# Reshaping a nanobody against a bacterial cytoplasmic protein

Our target was a cytoplasmic protein from bacteria, and the site was a helical surface where hydrophobic side chains lay among polar and charged ones.

Here is the target: MFNEKEYFKKWDPSVDYRKNPHLYNIGKGQQGVLICEPYKSEICQHWRFKTPHEASISASKIYTLFQSYLKEHDFVGADMAKKYLHMGFTRARRYANHRDGKKYDEDGNVLPQEHDAMTCDKARSAEIFKEYWRIARENPLYLKLKRKHKARLAQLVEQRFCKP

And here is the starting nanobody: QVQLVESGGGLVQPGGSLRLSCAASRSIFNGQFVGWYRQAPGKERESVASHLIPGFTNYADSVKGRFTISRDNAKNTVYLQMNSLKPEDTAVYYCTTFDSEEFAESWGQGTQVTVSS

This is the structural model for those sequences.
Amino acid sequence: MFNEKEYFKKWDPSVDYRKNPHLYNIGKGQQGVLICEPYKSEICQHWRFKTPHEASISASKIYTLFQSYLKEHDFVGADMAKKYLHMGFTRARRYANHRDGKKYDEDGNVLPQEHDAMTCDKARSAEIFKEYWRIARENPLYLKLKRKHKARLAQLVEQRFCKP
Amino acid sequence: QVQLVESGGGLVQPGGSLRLSCAASRSIFNGQFVGWYRQAPGKERESVASHLIPGFTNYADSVKGRFTISRDNAKNTVYLQMNSLKPEDTAVYYCTTFDSEEFAESWGQGTQVTVSS
């Protein structure tokens, strides 16, 4: 049985994933998003979530990159862009619950949940990224390329273990 | 660069209605953010309503149930229907979008809305 997690445990910052897409493990959630070049450098520079306006522009930029990657049939780029939209949601949501993104103080106590303008802005930012993340992950071409990528990875594992 | 032109502002009594229009020089609605913002004298610009993607709109709490954003893709125009207007809605209203061809945001010049008590 192919086990993508066991076979591809880590992403490697020294790999050029545009040139070596077969080394790209899809992983779970937003895993690999801070490692996989050149896509990290291309996408992360546009990632902002502090205010709803910043989030709107950031998500629009990243979604534009997602569409451009799809047009070029660059699955790794598209998957990376989708993961950055996901991370925009999770980070903004975390800051919406706690002003500094910290759940615990220096003594390990749970900090109170804050309800000020900053946390309201972060909640709005989270909803913006959540919606862009949803349409990205549901995109038919993205899903088709994802299936192709998974099939390619499974074939490579089978060839490696079943060939002289 | 996309050009955005707002219109439909004016003077209205409390409880009245206005419809703002934002005409874009080309199509901007294919997965792109479009929003209405306002700035009252002495205050920071704030988000009023937005189309983030087809089927999803976001409203400021202060305008929910009174304002409705809509669009006409054939005319490259977004609208803000403002009902039950209050003096606190008095502001310059701006239209904005992300211009995917220029990879940058674009803003209109604004249209004045005044609700006199």
């Amino acid at each position: 049985m192919f086990n993508e997690k066991e076979y591809f445990k880590k992403w490697d910052p020294s790999v050029d994933y545009r040139k070596n897409p077969h080394l790209y493990n899809i992983g779970k959630g937003q895993q690999g998003v801070l490692i996989c070049e050149p896509y990290k450098s291309e996408i992360c520079q546009h990632w902002r979530f502090k205010t709803p306006h910043e989030a709107s522009i950031s998500a629009s930029k990243i979604y534009t990159l997602f569409q451009s990657y799809l047009k070029e049939h660059d699955f790794v780029g598209a998957d990376m862009a989708k993961k950055y939209l996901h991370m925009g949601f999770t980070r903004a949501r975390r800051y919406a619950n706690h002003r500094d993104g910290k759940k615990y103080d220096e003594d390990g106590n749970v900090l109170p949940q804050e309800h000020d303008a900053m946390t309201c802005d972060k909640a709005r930012s989270a909803e913006i990224f959540k919606e862009y993340w949803r349409i990205a992950r549901e995109n038919p071409l993205y899903l088709k390329l994802k299936r192709k990528h998974k099939a390619r990875l499974a074939q490579l594992v089978e060839q490696r273990f079943c060939k002289p | 660069q996309v050009q955005l032109v707002e219109s439909g502002g004016g003077l209205v009594q409390p409880g009245g209605s206005l419809r703002l229009s934002c005409a874009a020089s080309r199509s901007i609605f294919n997965g792109q953010f479009v929003g209405w913002y306002r700035q009252a004298p002495g205050k920071e610009r704030e988000s009023v309503a937005s189309h983030l993607i087809p089927g999803f709109t976001n409203y400021a709490d202060s305008v929910k149930g009174r304002f409705t954003i809509s669009r006409d893709n054939a005319k490259n125009t977004v609208y803000l229907q403002m009902n039950s207007l209050k003096p606190e809605d008095t502001a310059v209203y701006y239209c904005t979008t992300f211009d995917s061809e220029e990879f940058a945001e674009s803003w209109g010049q604004g249209t004045q809305v005044t609700v006199s008590s």

Every structure and outcome I describe was computed, and none was measured. Residues are numbered sequentially along each chain, without an antibody numbering scheme.

At the start, the binder's CDR1, CDR3 and framework met the target between His46 and Leu65, while CDR2 reached the stretch from Ile128 to Ile135. Each trial made one or more swaps in the best design so far, which I'll call the parent sequence.

## Trial 1: Q32L/F103G

We began with Q32L/F103G, in CDR1 and CDR3, which was predicted to diminish binding sharply. The binder's Gln32 had only grazed the target, but its Phe103 had rested against target His46, Lys61, Thr64 and Leu65. The variant could not be placed reliably. Losing the ring seemed the likelier cause, though the swaps came together.

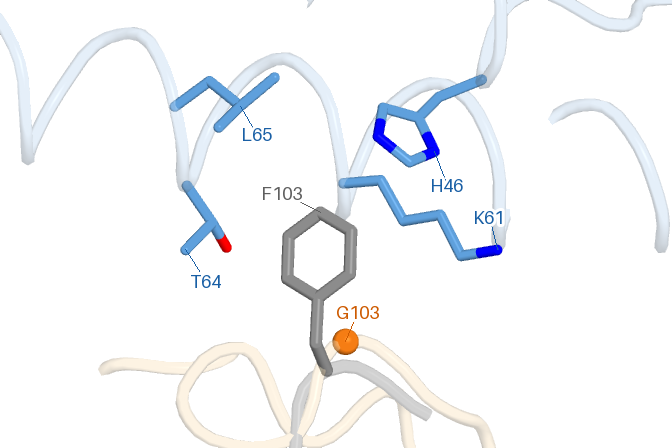
F103G, overlaid on the earlier pose, with the old side chain gray, the new residue orange, and target His46, Lys61, Thr64 and Leu65 blue. Throughout, dashed lines are the polar contacts of just the one model drawn; the text goes by what most predictions agree on, which may be fewer bonds.

## Trial 2: P54R

With P54R, in CDR2, the modelled interaction got stronger. Proline had made no lasting contact, whereas arginine lay against target Ile135, presumably using the hydrocarbon part of its long side chain. Elsewhere, the binder's Ser47 and Asn58 gained hydrogen bonds to target Arg124, so the loop may have resettled. This became the parent sequence.

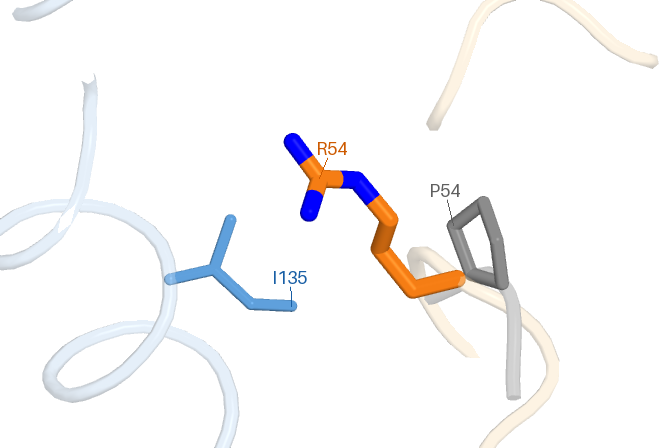
P54R beside target Ile135.

## Trial 3: F33N/F103W

F33N/F103W was predicted to destabilize the complex severely. In CDR1, Phe33 had covered target Ser56 and Ile57, while CDR3's Phe103 had sat by target His46, Lys61, Thor64 and Leu65. No dependable arrangement emerged afterward. Asparagine may have been too polar, tryptophan too bulky, or both, and the pair was dropped.

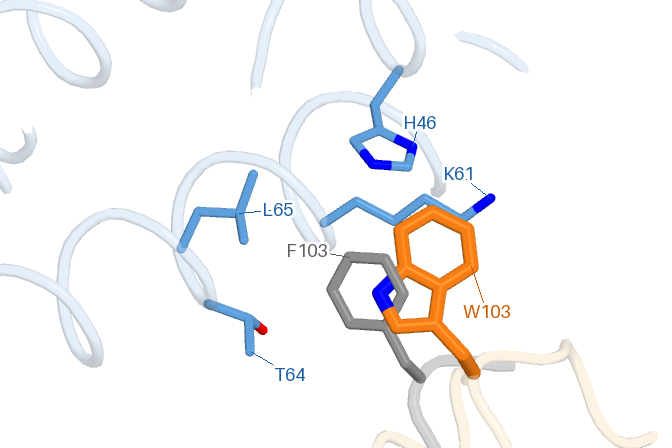
F103W, overlaid on the earlier pose, with target His46, Lys61, Thor64 and Leu65.

## Trial 4: S100R

S100R, in CDR3, left predicted binding about the same. Serine had brushed target Thr64, and arginine merely brushed Thr64 and Gln67, apparently finding no partner for its charge. The binder's Gln32 also lost a hydrogen bond it had been making to target Thr64. The swap was not kept.

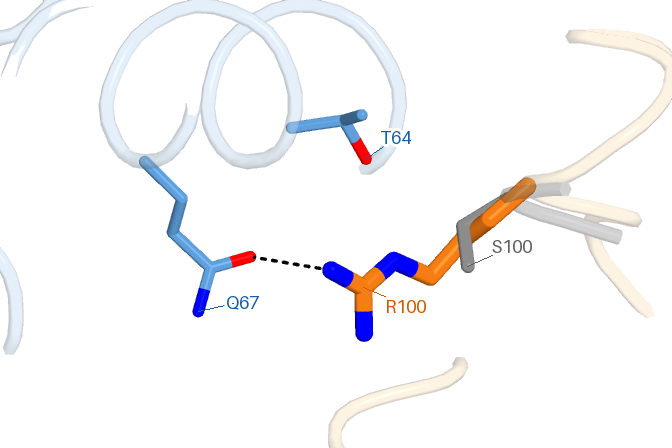
S100R near target Thr64 and Gln67.

## Trial 5: F33V/F56Y

After F33V/F56Y, the modelled interaction was essentially unchanged. At binder position 33, valine gave up the ring's packing against target Ser56 and Ile57, though the binder's Phe98 picked up Ile57, perhaps compensating. In CDR2, Tyr56 kept phenylalanine's contact with target Glu131 but not Glu127. Hydrogen bonds from binder Gln32 and Asn58 to target Thr64 and Glu127, respectively, also disappeared. The parent sequence stayed.

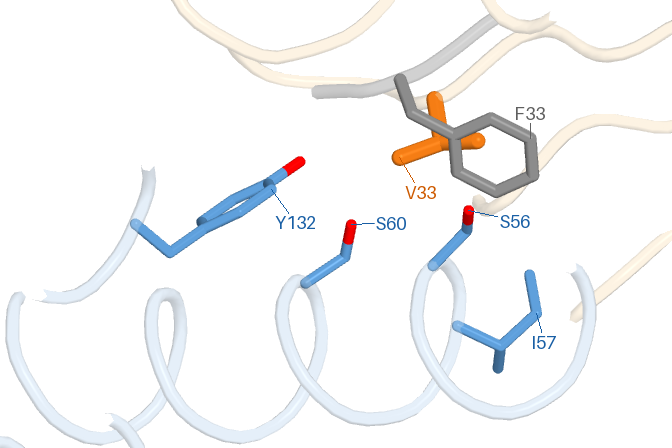
F33V with target Ser56, Ile57, Ser60 and Tyr132.

## Trial 6: I53V

The CDR2 swap I53V made no appreciable difference to predicted binding. Isoleucine had touched target Tyr63, Tyr132 and Ile135. Valine, a carbon smaller, let go of Tyr63, and the binder's Asn58 lost its hydrogen bond to target Glu127. The remaining hydrophobic contact seemed sufficient, but the parent sequence kept isoleucine.

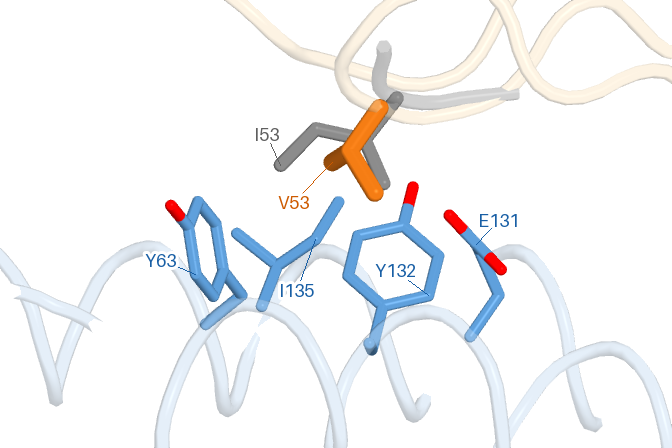
I53V with target Tyr63, Glu131, Tyr132 and Ile135.

## Trial 7: L52P

Next door, L52P made the modelled interaction much weaker. Leucine had leaned on target Ile128 and Tyr132, and with proline the binder found no trustworthy position. Remember that proline restricts the backbone and lacks an amide hydrogen, so it may have distorted CDR2. The swap was discarded.

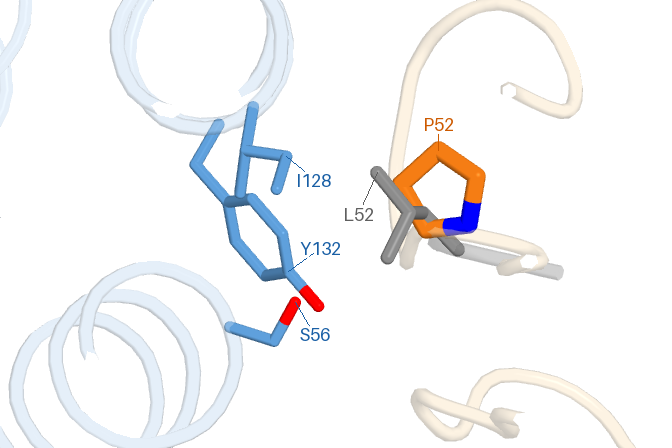
L52P, overlaid on the earlier pose, with target Ser56, Ile128 and Tyr132.

## Trial 8: F33R/I53T

Together, F33R/I53T were predicted to diminish binding greatly. The binder's Phe33 had lain on target Ser56 and Ile57, and its Ile53 on target Tyr63, Tyr132 and Ile135. The variant's placement was uncertain. Burying charged or polar groups costs them their water, which could explain the result, but I can't divide the blame. Neither swap was kept.

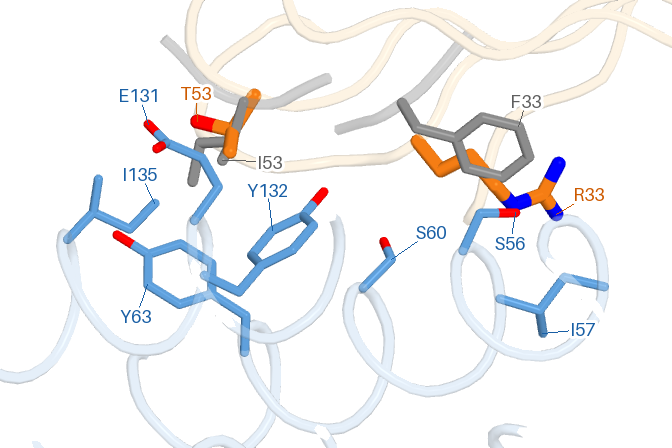
F33R/I53T with target Ser56, Ile57, Tyr63, Tyr132 and Ile135 among the residues drawn.

## Trial 9: I53L

With I53L, the predicted stability of the complex held level. Leucine met target Tyr63, Tyr132 and Ile135 just as isoleucine had, while the binder's Arg54 came close to a like charge, target Arg134. Taken with the valine result, this suggested a patch that accepted several aliphatic shapes. Isoleucine again stayed.

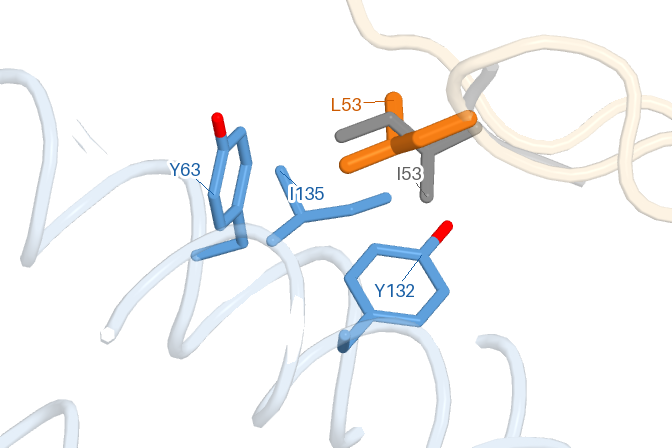
I53L with target Tyr63, Tyr132 and Ile135.

## Trial 10: F98A

F98A, in CDR3, was predicted to destabilize the complex markedly. The ring had pressed against target Ser60 and Lys61, whereas alanine scarcely reached target Ile57. Notice that the binder's Phe103 also lost its hold on target Thr64 and Leu65. Phe98 probably both covered the helix and braced that other ring, and it remained in the parent sequence.

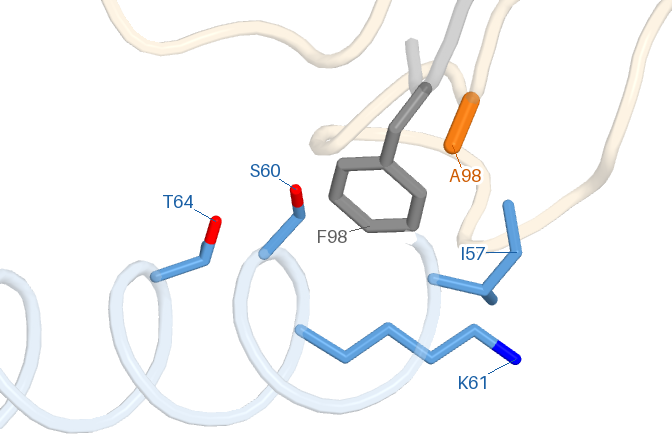
F98A with target Ile57, Ser60, Lys61 and Thr64.

## Trial 11: F103V

The modelled interaction got far weaker with F103V. Phenylalanine had spanned target His46, Lys61, Thr64 and Leu65, and valine made no persistent contact at all. Here the position was changed alone, so we can infer that hydrophobic character was not enough without the ring's reach and flat face. The swap was rejected.

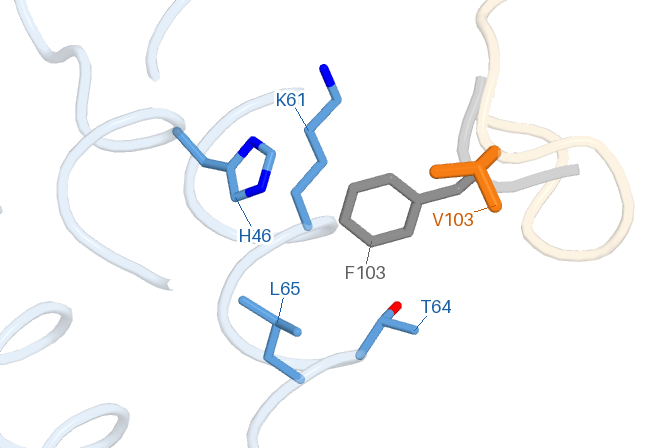
F103V with target His46, Lys61, Thr64 and Leu65.

## Trial 12: Q32L/N58L

Q32L/N58L was predicted to boost binding. In CDR1, Leu32 traded glutamine's hydrogen bond to target Thr64 for packing against target Tyr63 and Tyr132, plus a backbone hydrogen bond to Tyr132. In CDR2, Asn58 had hydrogen-bonded to target Arg124 and Glu127, whereas Leu58 settled against target Glu127 and Ile128. Target Arg124 also lost its hydrogen bonds with binder Ser47 and formed a salt bridge with binder Asp61.

Burying nonpolar surface plausibly outweighed the lost hydrogen bonds, although neither leucine could claim the credit alone. Both entered the parent sequence, which also pointed to F103G as the trouble in the first trial.

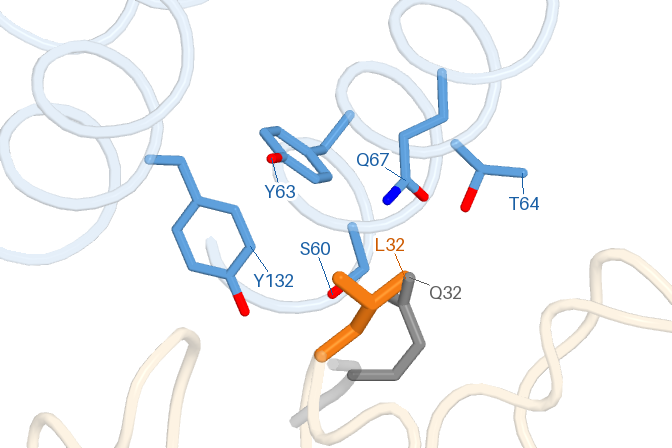
Q32L with target Ser60, Tyr63, Thr64, Gln67 and Tyr132.

## Trial 13: F29S/F33H

The CDR1 pair F29S/F33H was predicted to diminish binding steeply. The binder's Phe29 had made no stable target contact, its Phe33 had covered target Ser56 and Ile57, and the variant had no convincing bound position. Histidine may have been too polar there, or serine may have removed internal support for the loop. Both swaps were dropped.

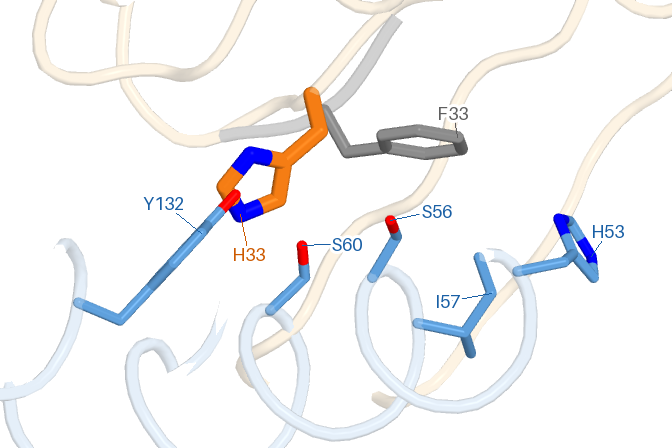
F33H, overlaid on the earlier pose, with target His53, Ser56, Ile57, Ser60 and Tyr132.

## Trial 14: L52G

L52G left the modelled interaction about as strong as before. Leucine's packing against target Ile128 and Tyr132 dwindled to a light touch on Tyr132, while the binder's Phe56 gained contact with target Ile128. So the side chain seemed dispensable, consistent with a backbone problem for proline. The parent sequence kept leucine.

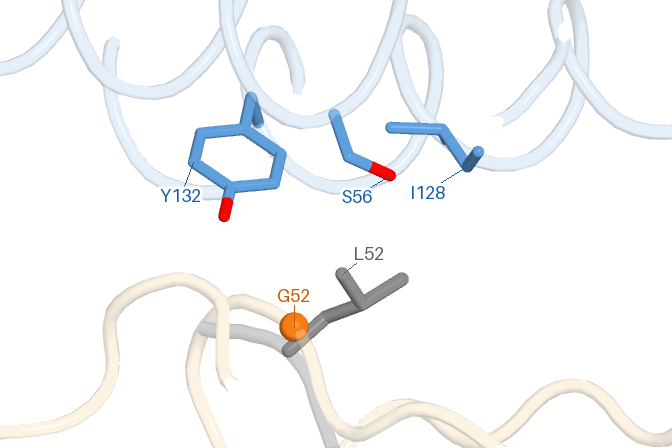
L52G with target Ser56, Ile128 and Tyr132.

## Trial 15: E102L

E102L, in CDR3, was predicted to stabilize the complex. Neither glutamate nor leucine touched the target consistently, so the contacts did not explain the gain. Removing a charge beside the binder's Phe103 might have influenced the loop, but that is conjecture. The swap was kept.

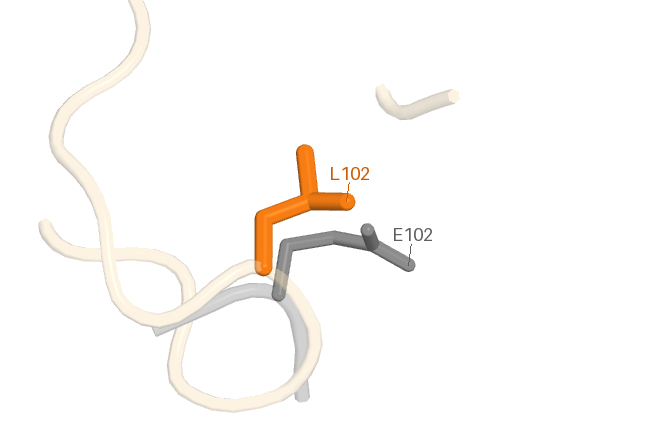
E102L, with no target residue near enough to be drawn.

## P54R/Q32L/N58L/E102L together

The best design overall carried these four swaps, and its modelled interaction was far stronger than that of the starting nanobody, with a confidently predicted interface.

Here is its sequence: QVQLVESGGGLVQPGGSLRLSCAASRSIFNGLFVGWYRQAPGKERESVASHLIRGFTLYADSVKGRFTISRDNAKNTVYLQMNSLKPEDTAVYYCTTFDSELFAESWGQGTQVTVSS

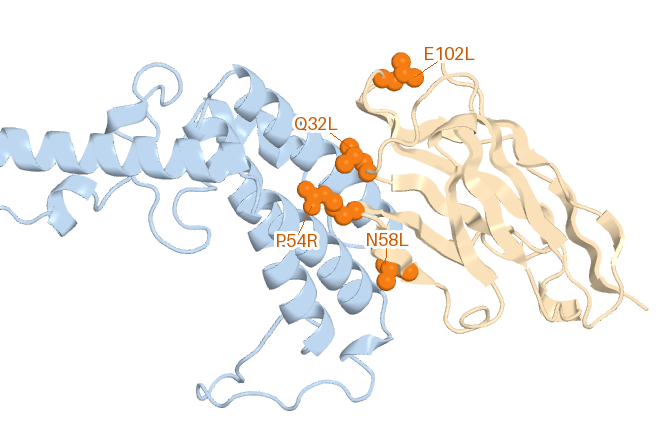
The whole final complex, with the target pale blue, the binder pale orange, and side chains that differ from the start as orange spheres.

So what did this target want from a binder? The predictions most clearly favored phenylalanines at binder positions 98 and 103, covering the target surface around Lys61. They also favored aliphatic side chains at binder positions 32, 53 and 58, against target Tyr63, Ile128, Tyr132 and Ile135, with the leucines at 32 and 58 supported only as a pair. Arginine was preferred to proline at binder position 54, and leucine to glutamate at 102. The binder's Tyr37, Glu105 and Trp107 met target His53, and its Asp61 paired with target Arg124, but none of these was varied.

The predictions allowed some freedom in the binder: valine or leucine at 53, glycine at 52, and valine at 33 together with tyrosine at 56. They argued against shrinking either CDR3 phenylalanine or placing proline at 52. Less certainly, since those swaps always came in pairs, they disfavored tryptophan at 103 and a polar or charged side chain at 33.